Redesigning a minibinder against a putative threonine dehydratase

The target was a putative PLP-dependent threonine dehydratase from Amycolatopsis, possibly a single domain of it. The site lay across helices, loops and a short stretch of strand, with a hydrophobic patch beside several charged side chains.

Target sequence: MLTTRLDTARIRAARTVIDPVFLDTPCYRCDALEPVLACAVGIKLETANPVRCFKGRGTEVIADALGSGAVVCASAGNLGQALAWSGRRRGLDVTVVAARSAPVAKLDRIRALGARLELVDGDFERAREQAADIARHHDIRLVEDSLDLETCEGAATIGLELVEQAPSADVVLIALGGGAMATGVGHVLKALAPGVEVICVQPLGAPAMTLSWRQRRVVTTESAETIADGVAGRFPIPEVLDDLLQVADDAVLAREESITTGMRLLLDHAGLVVEPSAALGVAAVLEDRERFAGRHVVTIICGSNVDPDTHRRWTSR

Starting minibinder, 66 residues: EKFYLLVYIYKNPDGDERYSFYVVDEEDFEFLKKYFDDDDDDVFIYVEFDEEEAKFLRELFRRYYR

The predicted pose of the binder on its target:
């Protein structure tokens, strides 16, 4: 019996409020990857939507729950973009707080979606503090990715789809950042397809949640150095760790070289341009081919928000 | 260059012991070792491989260990 913060009935209800553009995404066998990875590879594609990542599922739930008014989050990346998109469509007043050093292209996309962008000097933690200050001073909703159940409930709808689309999956590989996707999808799979092994993957340079999961207590790190900025967290959320401990069968680390190789393999064999976080599943297989040999392995392609020139540099030989 | 072998031993939720093997450079080794605690897990450290030796060990572990 799962004792997570999540509820399958609420997750099913979340499907009714998420814009269909984010739902029923493709899940298909990629035969071209099989000889390269020595396993049957399923692709769950979360990139063919207006925000090019899975985060829209969660921000649709948030925007529906809020109904009207103002909302703030701290994000230079996928959450901020997704919240801006959902908020504009529903007339919400969205503020996104981001580090000034964030990639200009990411900041420009958030502005283009109509969100008010507030820049801070410092890292993500400074942006998070400022977002909390704004929320408190103006009495508006603060969105905290992975802590807010709506973010997990939205991401969990991927799991509902996987149960139907990939009934023969042996393993689902899930990029592990803050944990919304890992705990949401993991909860659904444990509840509805308990034979599926749930394996979470983090970069070796940003290992905080994997270390926390292995040690069964919160472990924070002094830095998070990886090209996979979408999963570069240092401060695991205790509530998310408690859920992850119940739903993840394993948590593993991948080297930066394996991430860039995974990005190249997805381009060459699947025709997919992906951000580094989306290559973590392939990277995990590259790191341990014998573990996955002959199995049906599904990898969630969680996002494609990457600068084309940067992608070319990382995937060049 | 110097490379290091980290062997991390931990238990999955079913209580089964698992092993993770990482051949890392010195920078990654110095970062990771800050967070491995003898009280909570077992880490076996082999020191000082050159790049050619590290490539060999990575291939060997991929072939024979999971």
């Amino acid at each position: 019996m799962l004792t997570t913060r999540l509820d399958t009935a609420r997750i099913r209800a979340a499907r009714t409020v998420i814009d269909p553009v984010f739902l029923d995404t493709p899940c298909y066998r990629c035969d071209a990857l099989e000889p390269v990875l020595a396993c049957a590879v399923g692709i769950k594609l979360e990139t063919a939507n207006p925000v090019r990542c899975f985060k829209g599922r969660g921000t649709e739930v948030i925007a529906d729950a809020l109904g009207s008014g103002a909302v703030v989050c701290a994000s230079a990346g996928n959450l901020g973009q997704a919240l801006a998109w959902s908020g504009r469509r529903r007339g919400l007043d969205v503020t996104v707080v981001a580090a000034r050093s964030a990639p200009v292209a990411k900041l420009d996309r958030i502005r283009a979606l109509g969100a008010r962008l507030e820049l801070v000097d410092g890292d993500f933690e400074r942006a998070r503090e400022q977002a909390a200050d704004i929320a408190r001073h103006h009495d508006i909703r603060l969105v905290e990715d992975s802590l807010d159940l709506e973010t997990c409930e939205g991401a969990a709808t991927i799991g509902l789809e996987l149960v139907e689309q990939a009934p023969s999956a042996d393993v689902v590989l899930i990029a592990l950042g803050g944990g919304a996707m890992a705990t949401g999808v993991g909860h659904v799979l444990k509840a509805l397809a308990p034979g599926v092994e749930v394996i979470c993957v983090q970069p070796l340079g940003a290992p905080a949640m994997t270390l926390s999961w292995r040690q069964r207590r919160v472990v924070t790190t002094e830095s998070a150095e990886t090209i996979a900025d979408g999963v570069a967290g240092r401060f695991p959320i205790p509530e998310v760790l408690d859920d992850l401990l119940q739903v993840a069968d394993d948590a593993v680390l991948a080297r930066e070289e394996s991430i860039t190789t995974g990005m190249r393999l997805l381009l060459d064999h699947a025709g997919l341009v992906v951000e580094p976080s989306a290559a973590l599943g392939v990277a995990a297989v590259l790191e341990d081919r014998e573990r996955f040999a002959g199995r049906h392995v599904v990898t969630i392609i969680c996002g494609s928000n990457v600068d084309p020139d940067t992608h070319r540099r990382w995937t060049s030989r | 260059e110097k490379f290091y072998l980290l062997v991390y031993i931990y238990k999955n939720p079913d209580g089964d012991e698992r092993y993770s093997f990482y051949v890392v450079d010195e920078e990654d080794f110095e970062f990771l070792k800050k967070y491995f605690d003898d009280d909570d897990d077992d880490v076996f450290i082999y020191v000082e491989f050159d790049e050619e030796e590290a490539k060999f060990l990575r291939e060997l572990f991929r072939r024979y260990y999971r």

All structures and outcomes were computed rather than measured, with each change judged from a predicted interface.

At the start, the binder's first helix laid Phe31, Leu32 and Tyr35 across the target patch around Leu204, Pro207, Leu211 and Thr221. Binder Tyr10, on the first strand, and Pro13, in the following loop, met target Trp213, while binder Arg18 paired with target Glu197 and Asp250. Each round began from the best design so far and was compared with it.

1. Asp40Pro + Arg63Ile + Tyr65Arg in the binder was expected to leave affinity about the same. Arg65, on the second helix, turned a glancing contact with target Asp288 into a salt bridge, while Pro40 and Ile63 made no stable contact. Binder Asp38 also paired with target Arg217, but some packing on target Leu204 and Val219 disappeared, perhaps offsetting the gains. The starting design stayed.

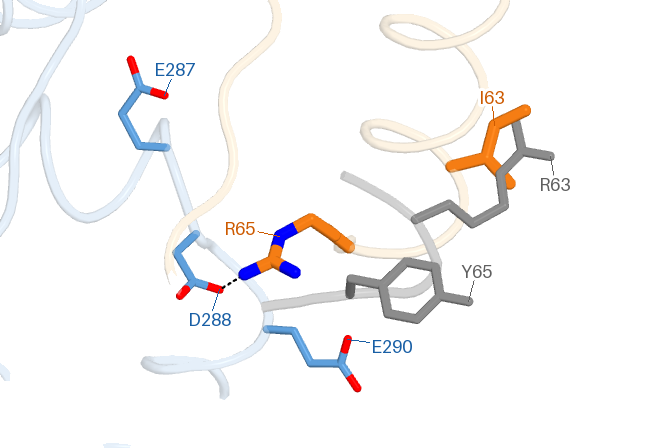
Tyr65Arg and Arg63Ile near target Glu287, Asp288 and Glu290, with old side chains gray, new ones orange and target residues blue. Here and below, any dashes link polar atoms that lie close in one sampled model; the description keeps to bonds found in a majority of the models.

2. After Asp14Arg + Asp38Gln + Asp42Ala, the binder was predicted to bind tighter. None of these aspartates had held the target steadily. Now Arg14 reached from its loop to form a salt bridge with target Asp249, and Gln38 hydrogen-bonded to target Arg217; Ala42 remained free. Binder Asn12 and Pro13 gained contacts too. A positive charge beside Asp249 plausibly helped, despite nearby target Lys190, but no change was tested alone. All three were carried forward.

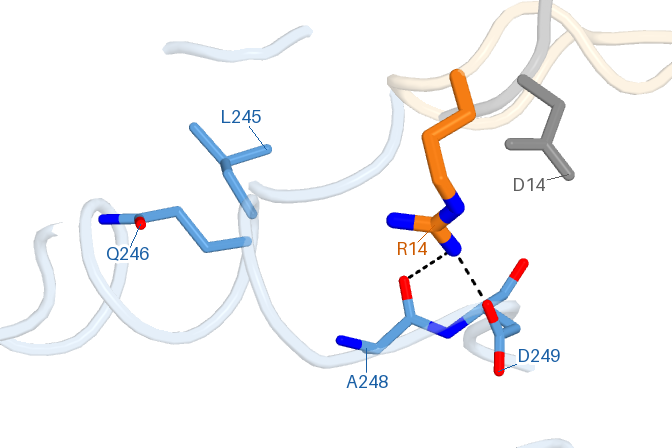
Asp14Arg beside target Leu245, Gln246, Ala248 and Asp249.

3. Once Phe31Met + Tyr35Val was introduced, the predicted interaction weakened sharply. Phe31 had rested on target Gly205 and Pro207, while Tyr35 had covered Leu211 and Thr221 and hydrogen-bonded to Gln215 and Glu222. The variant could not be placed reliably and was dropped. Valine is short and a poor helix former, so it may have left the patch unfilled, though the methionine's share could not be separated.

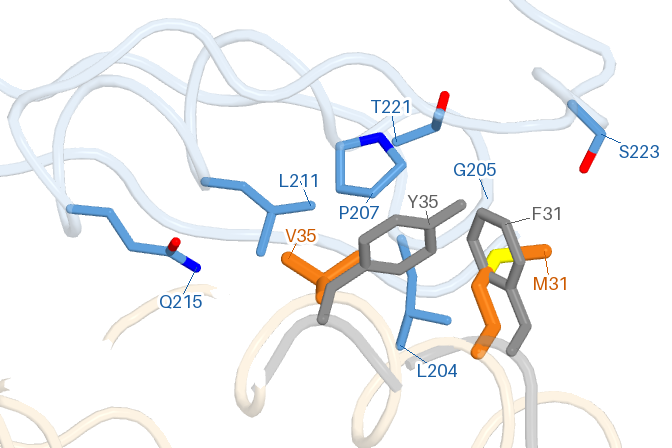
Tyr35Val and Phe31Met with target Gly205, Pro207, Leu211 and Thr221.

4. Tyr8Glu + Tyr35Asn + Arg66Ser was expected to lower affinity greatly and was discarded. Binder Tyr8 had leaned on target Arg214, whereas Arg66 had no regular partner. No dependable complex emerged, but replacing two contacting rings with smaller polar groups probably cost buried surface, and asparagine is a poor match for target Leu211.

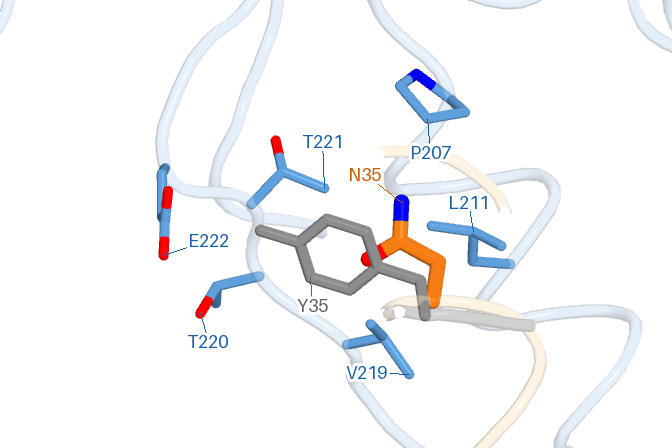
Tyr35Asn near target Pro207, Leu211, Thr221 and Glu222.

5. After Arg18Lys + Phe31Met + Tyr35Pro, the binder was predicted to bind far more loosely. Its position became uncertain, leaving only chemistry to argue from. Proline lacks the backbone amide hydrogen that a helix uses, and lysine might not reproduce Arg18's bridges to target Glu197 and Asp250. The round 2 design stood.

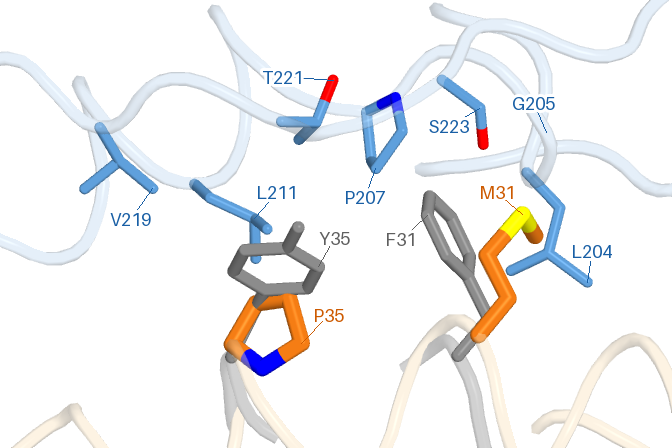
Tyr35Pro and Phe31Met with target Leu204, Pro207, Leu211 and Thr221.

6. With Tyr10Phe + Arg58Glu in place, the modelled interaction weakened. Tyr10 had touched target Trp213, Arg214 and Asp250, hydrogen-bonding to the last; phenylalanine kept only Arg214. Binder Tyr22 also lost its hydrogen bond to the target backbone at Leu253. Glu58 removed a positive charge from beside target Arg255 but found no partner, so any relief was apparently outweighed. Neither change was kept.

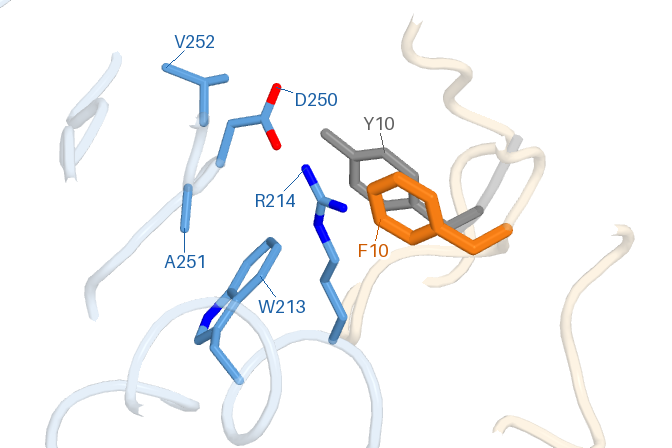
Tyr10Phe beside target Trp213, Arg214 and Asp250.

7. Ser20Asp + Asp28Leu was expected to raise affinity. On the second strand, Ser20 had only grazed target Arg214, and aspartate made a salt bridge with it. Position 28 still lay against target Leu204, but now offered a hydrophobic side chain in place of a carboxylate. Either could explain the gain, which came even though binder Tyr8 let go of target Arg214 and binder Tyr10 of target Asp250. Both changes entered the best design so far.

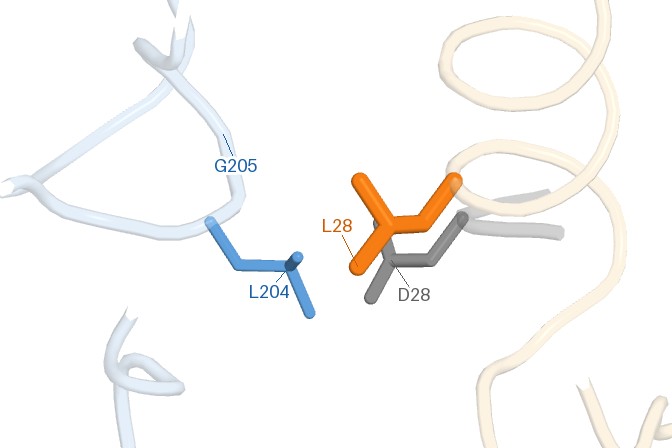
Asp28Leu next to target Leu204 and Gly205.

8. After Arg14Lys + Tyr35Asp, predicted binding was much looser, with no trustworthy arrangement of the complex. Lysine preserved the charge that had paired with target Asp249, though not arginine's shape. Aspartate was the more drastic change, putting a charge where a ring had covered target Leu211, and so seemed the likelier cause. Both were set aside.

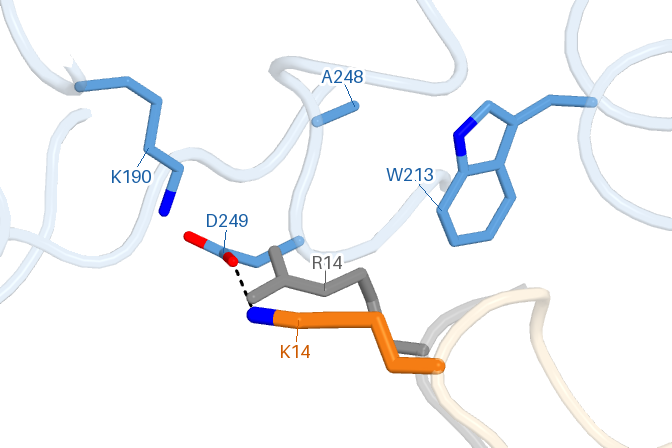
Arg14Lys near target Lys190, Trp213 and Asp249.

9. Once Asp20Leu + Lys34Thr was introduced, the computed interaction weakened. The salt bridges from Asp20 to target Arg214 and from Lys34 to target Glu222 were gone. The binder settled differently, with Leu20 against target Leu204, Gly205 and Glu225, and Thr34 unengaged. The charge pairs may have helped fix the binder's orientation, and the round 7 design was retained.

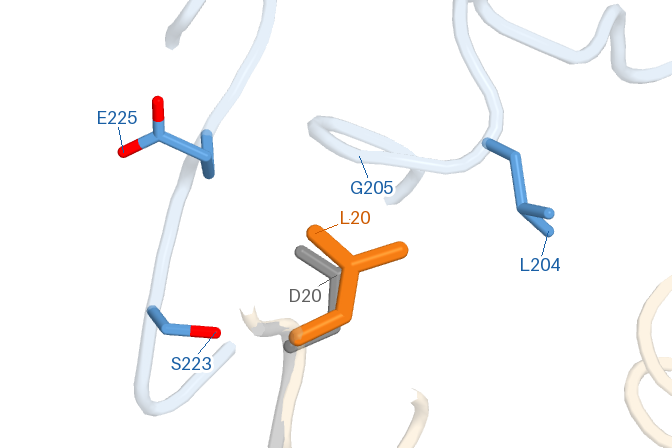
Asp20Leu with target Leu204, Gly205, Ser223 and Glu225.

10. Tyr35Leu + Phe49Val was expected to increase affinity, and both changes were carried forward. Leu35 gave up tyrosine's hydrogen bond to the target backbone at Glu222, but kept Leu211 and Thr221 and added Pro207. Position 49, on the third strand, had no stable target contact before or after, although an indirect effect remained possible. Set against valine, asparagine, proline and aspartate, leucine suggested that position 35 needed hydrophobic bulk compatible with a helix, and could do without the ring or hydroxyl.

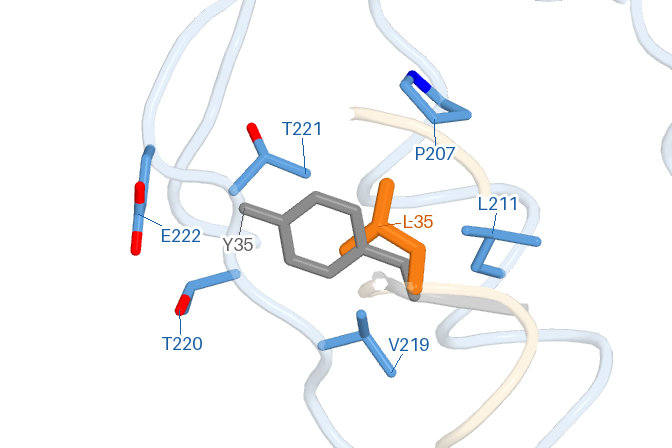
Tyr35Leu among target Pro207, Leu211, Thr221 and Glu222.

11. After Glu1Met + Glu27Lys + Phe31Met, the binder was predicted to bind much as before, and the changes were not adopted. Lys27 gained a salt bridge to target Glu225, while Met1 stayed off the interface. Met31 held target Gly205 and Pro207 but lost phenylalanine's contacts with Thr221 and Ser223, so gain and loss may have cancelled. That methionine was tolerated here pointed toward its companion changes as the trouble in rounds 3 and 5.

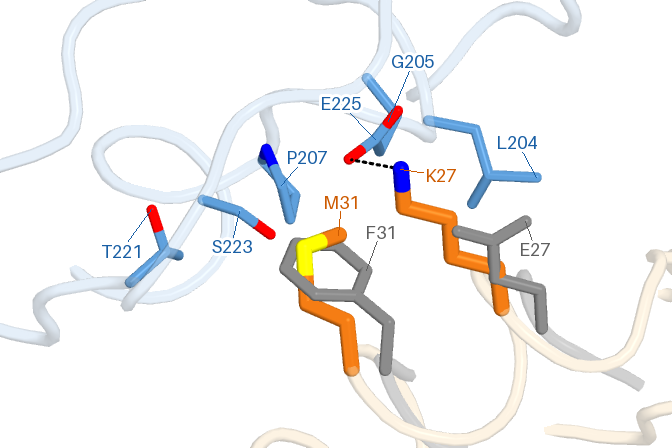
Phe31Met and Glu27Lys near target Gly205, Pro207, Ser223 and Glu225.

12. With Arg18Leu + Gln38Arg + Arg62Ala introduced, the predicted interaction became far weaker, and no convincing placement was found. The changes removed the side chains bridging to target Asp250 (from position 18) and Glu257 (from 62), and put a positive charge where Gln38 had brushed target Arg217. Any of these could have hurt, and none was kept.

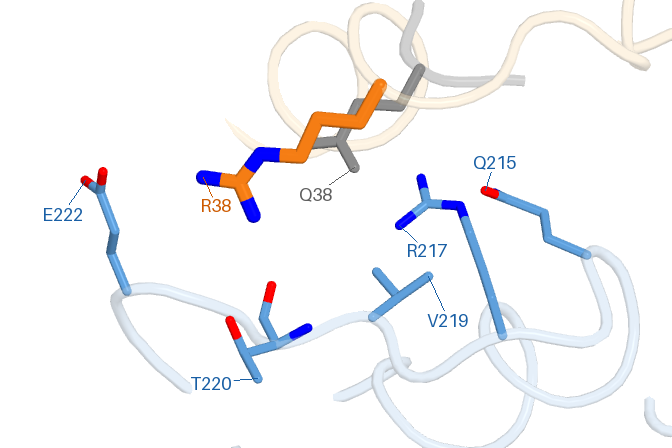
Gln38Arg beside target Gln215, Arg217 and Glu222.

13. Lys34Arg + Asp39Glu was expected to reduce affinity greatly, although both charges were conserved. Arg34 only skimmed target Glu222, where lysine had formed a salt bridge. Yet Glu39 stayed against target Gln215 and added a hydrogen bond, and binder Arg66 paired with target Asp288. The contacts did not explain so large a drop. The round 10 design stayed.

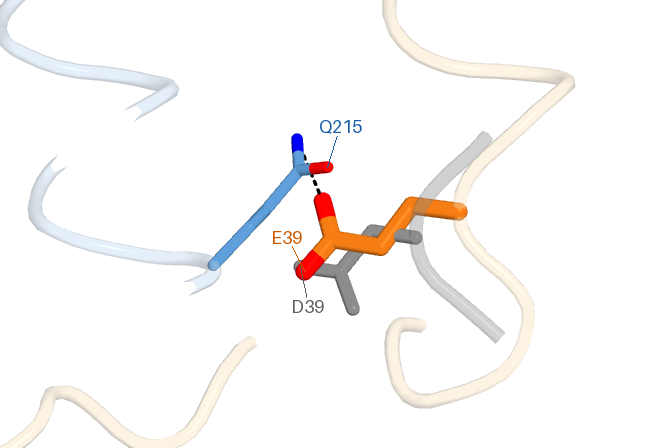
Asp39Glu next to target Gln215.

14. After Pro13Ala + Arg14Asp, modelled binding was far looser. Pro13 had nestled among target Trp213, Arg214, Arg216 and Leu245, while Arg14 had bridged to target Asp249 and hydrogen-bonded to the backbone of Gln246 and Ala248. The variant had no reliable binding mode and was dropped. Alanine probably reduced packing and loop rigidity, and aspartate would be expected to repel Asp249.

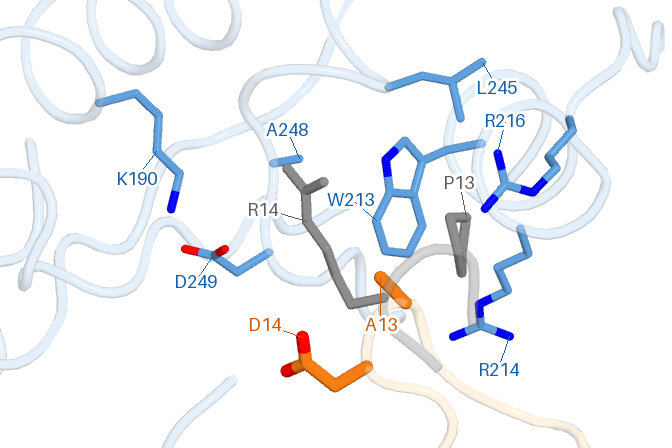
Arg14Asp and Pro13Ala with target Trp213, Arg216, Leu245 and Asp249.

15. Once Lys11Arg + Tyr65Val was introduced, the predicted interaction persisted essentially unaltered. Either side chain at position 11 only grazed target Arg214, and Val65 exchanged faint contacts with target Asp288 and Glu290 for packing against Glu287. Both positions looked peripheral, and neither change was taken up.

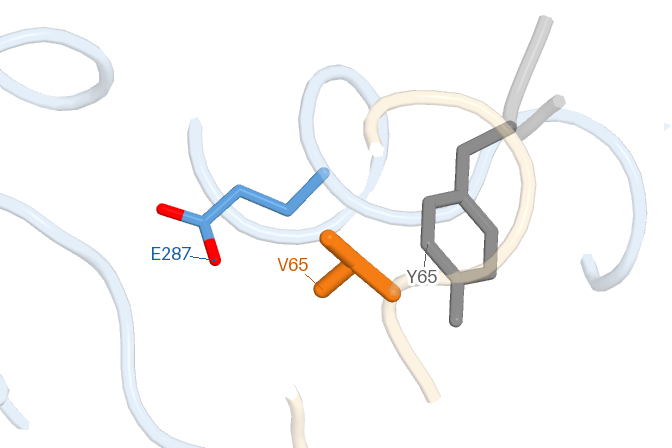
Tyr65Val beside target Glu287.

The best design overall came from round 10. It carried Asp14Arg + Ser20Asp + Asp28Leu + Tyr35Leu + Asp38Gln + Asp42Ala + Phe49Val, had a confidently modelled interface, and was predicted to bind far better than the start.

Final sequence: EKFYLLVYIYKNPRGDERYDFYVVDEELFEFLKKLFDQDDDAVFIYVEVDEEEAKFLRELFRRYYR

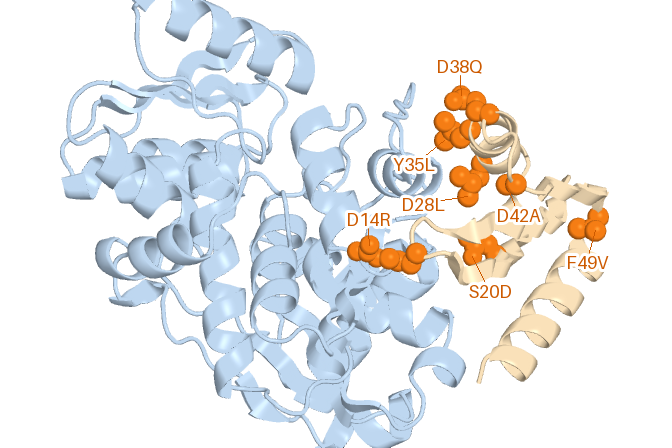
The final complex, with the target pale blue, the binder pale orange and side chains that differ from the start as orange spheres.

Against this target, the predictions favored a hydrophobic helix face: binder Leu28 and Leu32, helped by Tyr22 from the second strand, on target Leu204; Phe31 over target Gly205 and Pro207; and Leu35 against target Pro207, Leu211 and Thr221. Alongside it they favored binder Tyr10 on target Arg214 and Pro13 against target Trp213. The preferred design surrounded this packing with complementary charges, pairing binder Arg14, Arg18, Asp20, Lys34 and Arg62 with target Asp249, Asp250, Arg214, Glu222 and Glu257, respectively. Because changes came in groups, individual roles remained inferences. With that caution, the predictions argued against short polar residues, valine or proline at binder position 35, against disturbing the Pro13 and Arg14 loop, and against giving up those salt bridges or assuming that another side chain of the same charge would preserve them.